# Mutating a minibinder against an anti-sigma-factor antagonist

The target was an anti-sigma-factor antagonist from *Desulfonatronospira*.

Target sequence: MNNSMQQNDIQILKLTGDCSVQNATEVLQLFSQALETAQSLALDLSEVEKSDISLMQIICAAHQSFAAREKCIRLSGLPSEPVMETWKSGGFGQVCLFGREECLFKEVGVNG

Starting binder: NLRDLEKILKKIEETVGDLTAKELKKFAIKLFRDFLYFDFENGRIPSKKELEEFKDKFQKLNKESDKDKRKEAFMKLVKAIKKIIKKIKKAAN

The two are predicted to dock like this:
Amino acid sequence: MNNSMQQNDIQILKLTGDCSVQNATEVLQLFSQALETAQSLALDLSEVEKSDISLMQIICAAHQSFAAREKCIRLSGLPSEPVMETWKSGGFGQVCLFGREECLFKEVGVNG
Amino acid sequence: NLRDLEKILKKIEETVGDLTAKELKKFAIKLFRDFLYFDFENGRIPSKKELEEFKDKFQKLNKESDKDKRKEAFMKLVKAIKKIIKKIKKAAN
């Protein structure tokens, strides 16, 4: 029950178009704003048209920042093909500190 | 946070000669992720130039097949991150 925290809503962040390094500062700003206002963030990557390693790194860092604040971030659905290809080719499933898909989609503090 | 980042940098400087290509890639990913995490904790937004520099150096590292050149590429990436950390520390003080 989280009714005591009225600003604590599930927030949707939908990324579209070019989310490569060309626009990475804007993507970071969106995550920074979400980190300040959301207890749970649903990340929609289904309409990302262009991706590179900067997007993967931003997502992993945001995941860590949400976890550090006992906040939740998860994917709302299947990412677009460019995002999936960037994830696979970059080897991020092998090196993410919170595990592969489970770190991005799993609730922090399962036991506590 | 910054302390964890500096610990990783120190370990890298001590062990770079012993690291495989896969381990170097893993440390590069972890280093940049921890840098961005530190930025989030301090309300800092990395510049486009900083992000492009990491992308370019990471891609060069990831494509390099020669053992010695790979280590050199990795150390250039480490140096780039250290320079940014130094700039951040100056701004914070």
């Amino acid at each position: 029950m989280n009714n005591s925290m009225q600003q604590n809503d599930i927030q949707i962040l939908k990324l579209t178009g070019d989310c490569s390094v060309q626009n990475a500062t804007e993507v970071l700003q969106l995550f920074s704003q979400a980190l300040e206002t959301a207890q749970s963030l649903a990340l929609d990557l289904s309409e990302v048209e262009k991706s590179d390693i900067s997007l993967m790194q931003i997502i992993c860092a945001a995941h860590q920042s949400f976890a550090a604040r006992e906040k939740c971030i998860r994917l709302s659905g299947l990412p677009s093909e460019p995002v999936m290809e960037t994830w696979k080719s970059g080897g991020f499933g092998q090196v993410c500190l919170f595990g592969r898909e489970e770190c991005l989609f799993k609730e922090v503090g399962v036991n506590g | 946070n910054l302390r964890d980042l500096e610990k990783i940098l120190k370990k890298i400087e001590e062990t770079v000669g012993d690291l495989t290509a896969k381990e170097l890639k893993k440390f590069a990913i972890k280093l940049f992720r921890d840098f961005l995490y530190f930025d989030f904790e301090n309300g800092r937004i990395p510049s486009k130039k900083e992000l492009e520099e990491f992308k370019d150096k990471f891609q060069k590292l990831n494509k390099e097949s020669d053992k010695d050149k790979r280590k050199e590429a990795f150390m250039k990436l480490v140096k780039a991150i250290k320079k940014i950390i130094k700039k951040i520390k100056k701004a914070a003080n």

All structures and outcomes here were computed, not measured.

## 1. F58N

Phe58, in the binder's third helix, packed against the target's Ile53. F58N appeared to compromise predicted binding severely and was dropped. No reliable pose emerged, perhaps because asparagine was too short to cover Ile53.

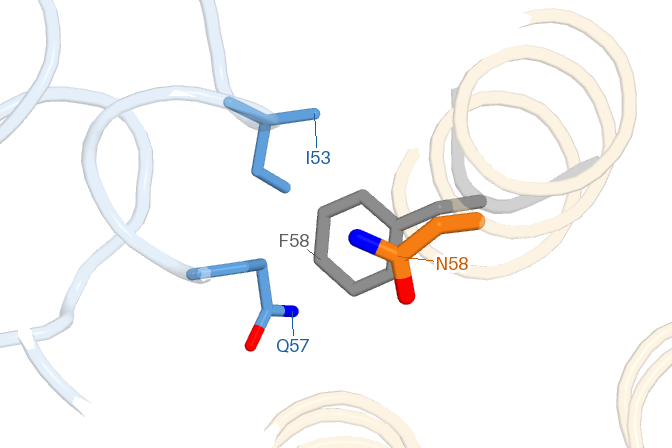
F58N near the target's Ile53 and Gln57, with the old side chain gray, the new one orange and target residues blue. These views use one predicted model apiece and draw its polar contacts as dashes; the discussion ignores those that don't recur across predictions.

## 2. L36G

Leu36, in the binder's second helix, rested on the target's Gln57, Ile58 and Ala61. With L36G, the target was predicted to find the binder a looser partner, so leucine stayed. The complex could not be modelled confidently; glycine probably removed useful hydrophobic packing and loosened the helix.

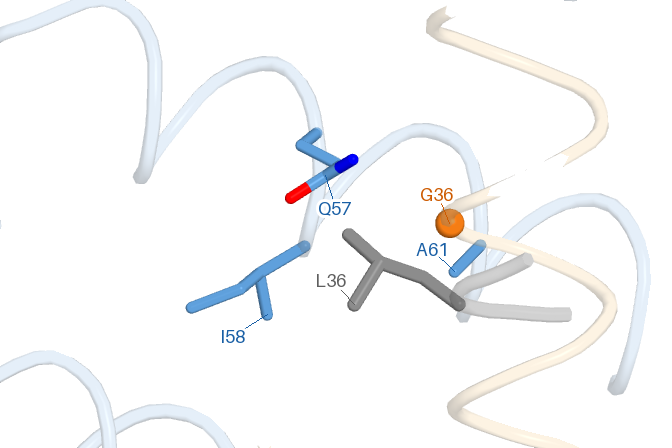
L36G beside the target's Gln57, Ile58 and Ala61.

## 3. K25M

The binder's second-helix Lys25 touched the target's Gly90 and hydrogen-bonded to its backbone. K25M produced equivalent predicted binding and was not kept. Methionine made no lasting contact, suggesting that the bond had contributed little.

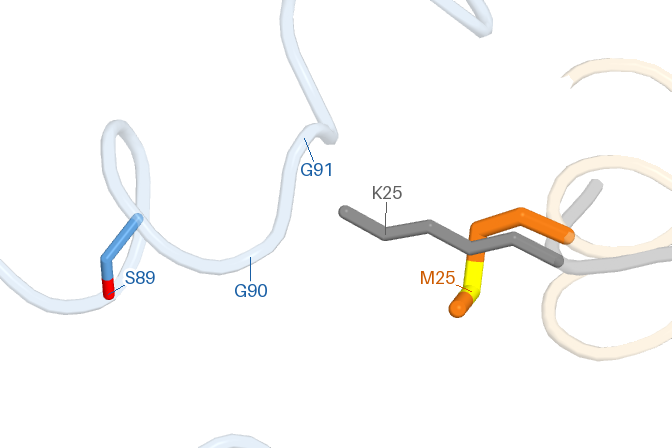
K25M near the target's Ser89, Gly90 and Gly91.

## 4. F27Y

Phe27, also in the binder's second helix, had no consistent target contact. Under F27Y, computed binding stayed flat, and phenylalanine remained. Tyrosine did not engage the target either, so its hydroxyl presumably had little to offer.

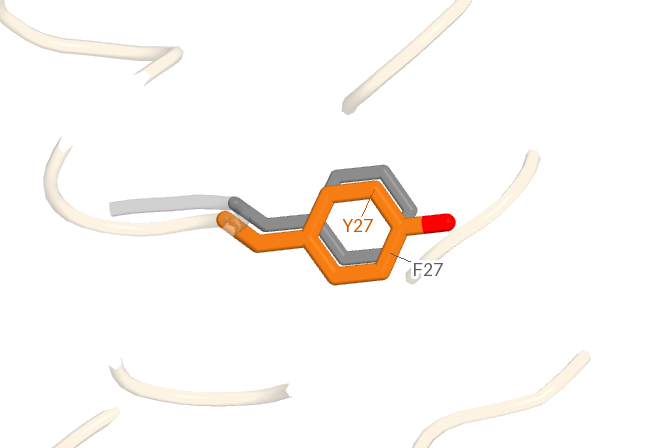
F27Y, with no target residue close enough to draw.

## 5. Y37F

The binder's second-helix Tyr37 lay against the target's Gln64, Ser65 and Ala68. The Y37F variant was expected to bind more tightly and became the best design so far. Phenylalanine kept the same partners, so contacts alone did not explain the gain. Shedding a hydroxyl may have lowered the cost of displacing water.

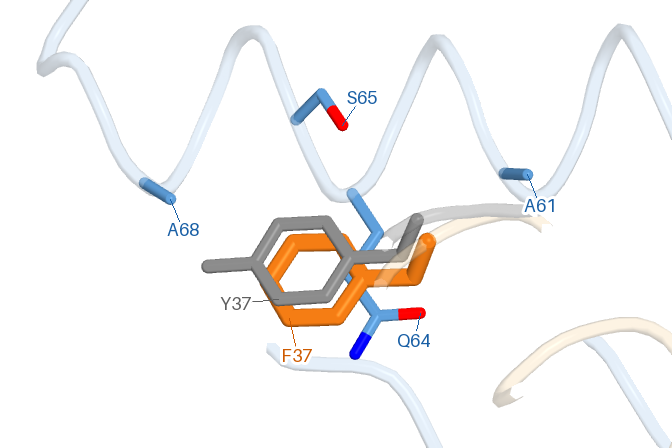
Y37F against the target's Gln64, Ser65 and Ala68.

## 6. F40L

Late in the binder's second helix, Phe40 packed on the target's Leu28, Phe31, Ser32, Leu35, Ala61 and Ala62. F40L appeared to boost predicted binding and was carried forward. Leucine lost the target's Phe31, added Ser65 and kept the rest. A smaller, flexible side chain may have fitted this largely hydrophobic patch better.

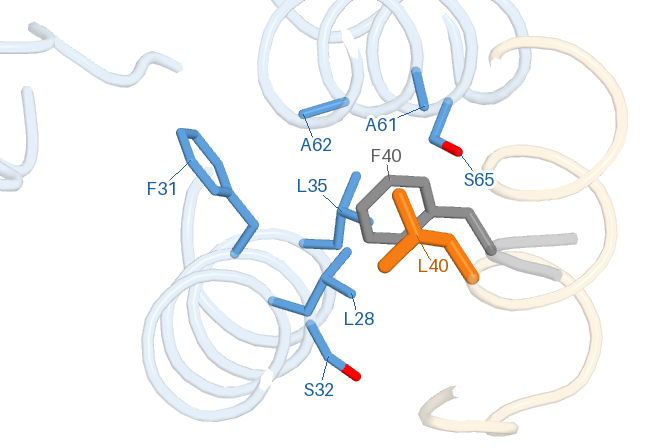
F40L among the target's Leu28, Phe31, Ser32, Leu35, Ala61, Ala62 and Ser65.

## 7. K55T

The binder's third-helix Lys55 packed on the target's Val21, Asp52 and Ile53, forming a salt bridge with Asp52. K55T made a tighter predicted partner and joined Y37F and F40L. Threonine touched only Val21 and Ile53. Compact packing on these branched residues possibly outweighed a salt bridge made by a long, mobile side chain.

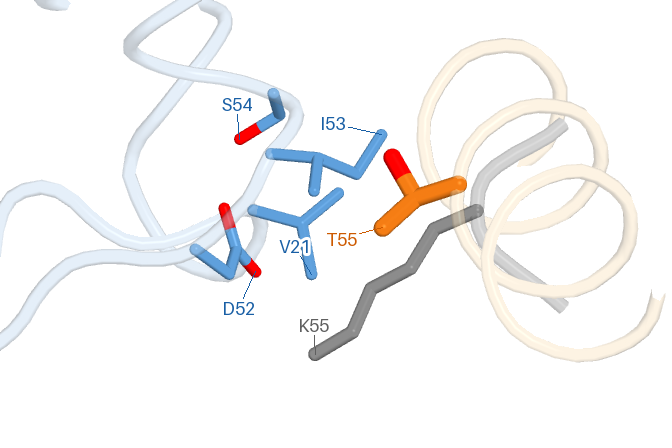
K55T near the target's Val21, Asp52 and Ile53.

## 8. I29R

The binder's second-helix Ile29 packed on the target's Phe92 and Val95, while its backbone hydrogen-bonded to Gln57. Compared with the best design so far, I29R gave similar modelled binding and was set aside. Arginine kept that bond and traded the packing for a hydrogen bond to the target's Gly90 backbone, apparently an even exchange.

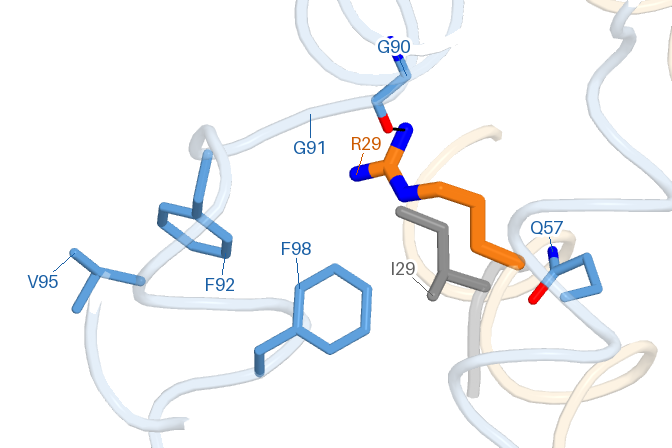
I29R near the target's Gln57, Gly90, Phe92 and Val95.

## 9. E41Q

At the end of the binder's second helix, Glu41 hydrogen-bonded to the target's Ser65 and formed a salt bridge with Arg69. Predicted binding held level with E41Q, so glutamate stayed. Glutamine only grazed the target's Ser65, Ala68 and Arg69, implying that the charge pair was dispensable.

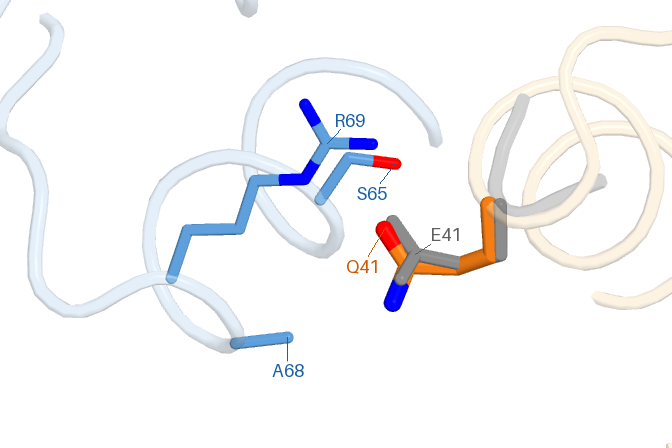
E41Q beside the target's Ser65, Ala68 and Arg69.

## 10. G43K

Gly43, in the loop after the binder's second helix, made no regular target contact. The G43K variant was expected to bind about as tightly and was not adopted. Lysine formed a salt bridge with the target's Glu36, and the binder's Gln59 reached the target's Ile53. Water may have competed with the new charge pair.

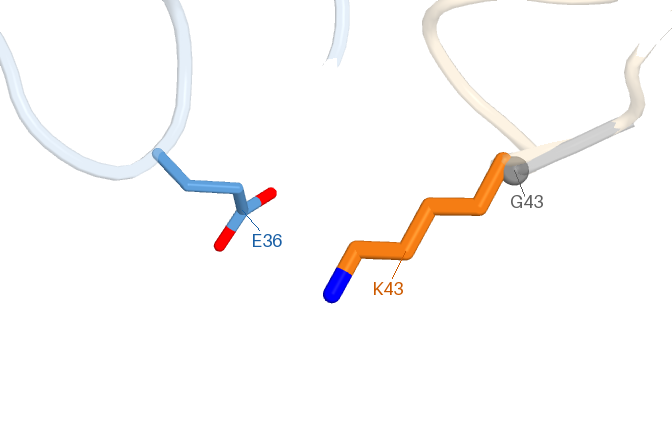
G43K and the target's Glu36.

## 11. D34N

The binder's second-helix Asp34 only brushed the target's Gln64. D34N appeared neutral in the predictions and was left out. Asparagine made equally faint contact, so charge here probably mattered little.

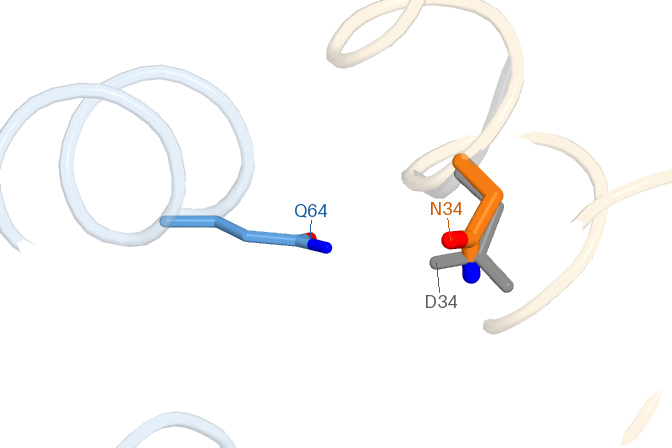
D34N near the target's Gln64.

## 12. K26V

The binder's second-helix Lys26 leaned on the target's Val95. K26V left the binder an essentially unchanged partner in the model, and lysine was retained. Valine also packed on Val95, suggesting that either side chain supplied enough hydrocarbon surface.

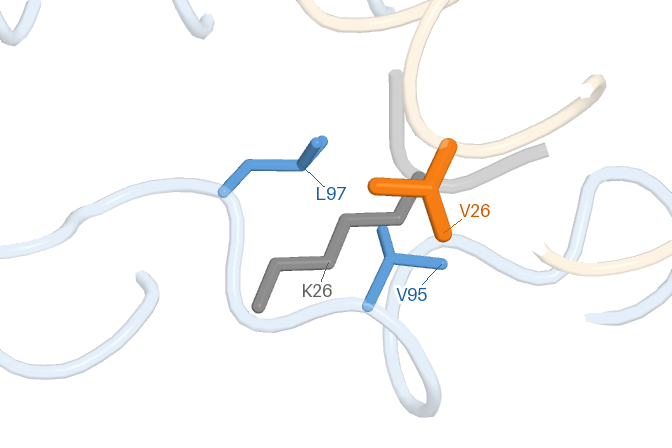
K26V beside the target's Val95 and Leu97.

## 13. L36N

In the best design so far, the binder's Leu36 packed on the target's Gln57 and Ile58. L36N produced far looser predicted binding and was rejected.

Asparagine hydrogen-bonded to the target's Gln57 backbone and touched Ala61, but the pose shifted. The binder's Phe32 and Phe38 found new contacts, while its Ile29 lost the bond to Gln57 and its Arg33 left the target's Cys60 and Ala61. Together with L36G, this suggested that hydrophobic bulk here held the helix in place.

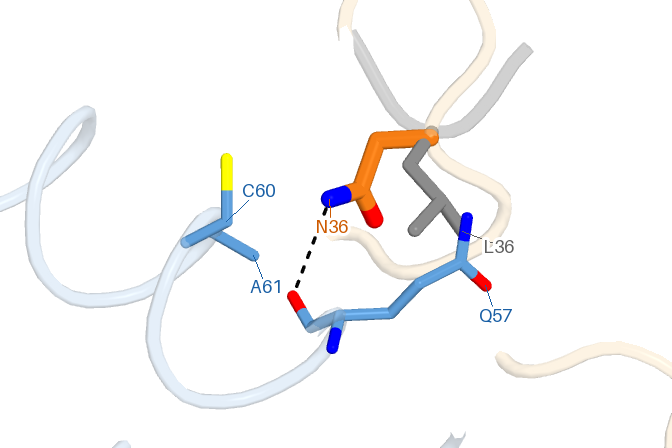
L36N near the target's Gln57, Cys60 and Ala61, with the old binder laid onto the new pose.

## 14. F32N

The binder's second-helix Phe32 covered the target's Ile53 and Gln57. With F32N, computed binding fell sharply, so phenylalanine stayed. Asparagine touched only Gln57, and the ring's broad nonpolar face was probably missed.

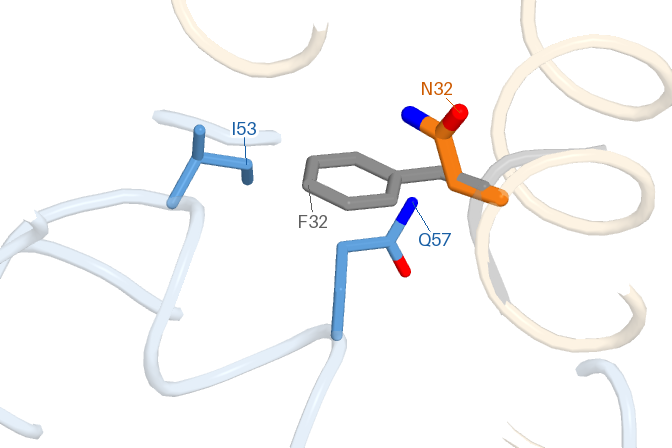
F32N beside the target's Ile53 and Gln57.

## 15. F58Q

The binder's Phe58 still packed on the target's Ile53. The F58Q variant was expected to bind far more tightly and became the best design so far.

Glutamine kept that packing and hydrogen-bonded to the target's Gln57. The binder's Gln59 also gained contact with Ile53, while its Thr55 lost it. One methylene longer than asparagine, glutamine plausibly had the reach to both pack and bond, although F58N had been tried before the other retained mutations were present.

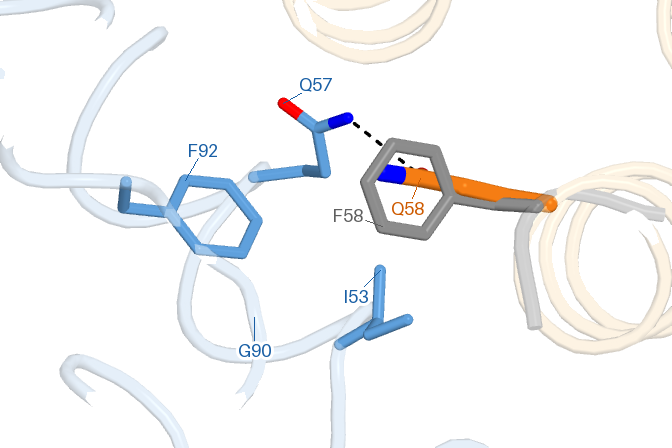
F58Q near the target's Ile53, Gln57, Gly90 and Phe92.

## 16. I45G

Ile45, in the loop between the binder's second and third helices, packed on the target's Thr25, Leu28 and Gln29. I45G appeared to weaken predicted binding and was discarded. Glycine held no contact, and the binder's Leu40 and Leu51 lost the target's Ser65 and Leu28, respectively. New contacts elsewhere apparently could not replace this hydrophobic anchor.

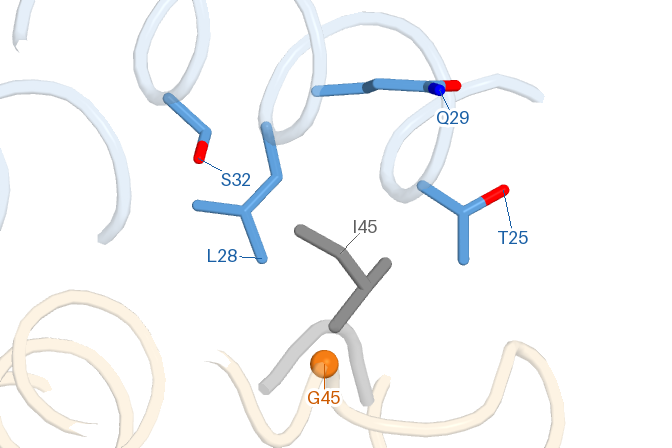
I45G near the target's Thr25, Leu28 and Gln29.

## 17. I29W

The binder's Ile29 still packed on the target's Phe92 and Val95 and bonded through its backbone to Gln57. I29W made a looser predicted partner, so isoleucine stayed.

Tryptophan kept these interactions and added packing on the target's Ile53, Met56, Gln57 and Cys60, so contacts did not explain the loss. Since flexible arginine was tolerated, the rigid double ring may have crowded the site.

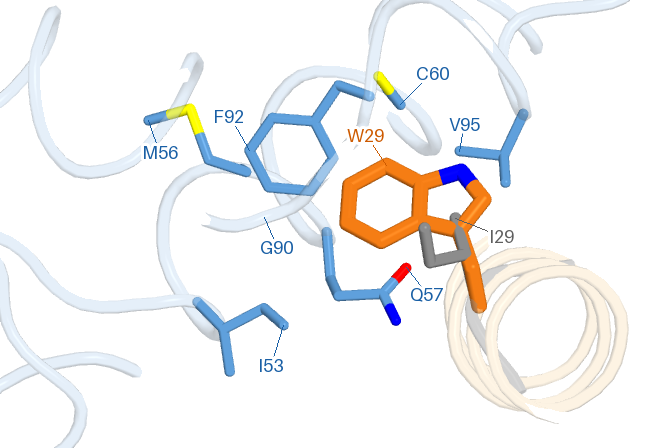
I29W among the target's Ile53, Met56, Gln57, Cys60, Phe92 and Val95.

## The best design overall

The final design carried Y37F/F40L/K55T/F58Q. It was predicted to bind far better than the starting binder, with a confidently modelled interface.

Final binder: NLRDLEKILKKIEETVGDLTAKELKKFAIKLFRDFLFFDLENGRIPSKKELEEFTDKQQKLNKESDKDKRKEAFMKLVKAIKKIIKKIKKAAN

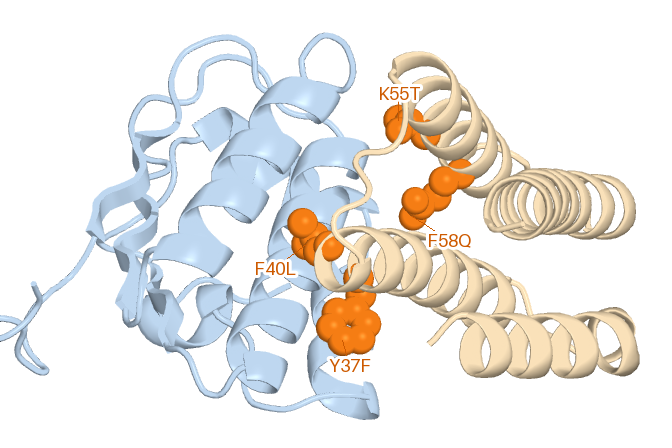
The final complex, with the target pale blue, the binder pale orange and the mutated side chains as orange spheres.

## What this target wants from a binder

The predictions favor a hydrophobic core along the binder's second helix and the following loop. That means Phe32 on the target's Gln57, Leu36 on Gln57 and Ile58, Phe37 on Gln64, Ser65 and Ala68, Leu40 in the patch around Leu28 and Ala61, and Ile45 on Thr25, Leu28 and Gln29. In the binder's third helix, they favor a compact Thr55 against the target's Val21, and Gln58, long enough to pack on Ile53 while bonding to Gln57.

They argue against glycine at binder positions 36 and 45, asparagine at 32, 36 and 58, and tryptophan at 29. The substitutions tried at 25, 26, 27, 34, 41 and 43 made little difference. Side-chain fit appeared to matter more than salt bridges or sheer extent of contact.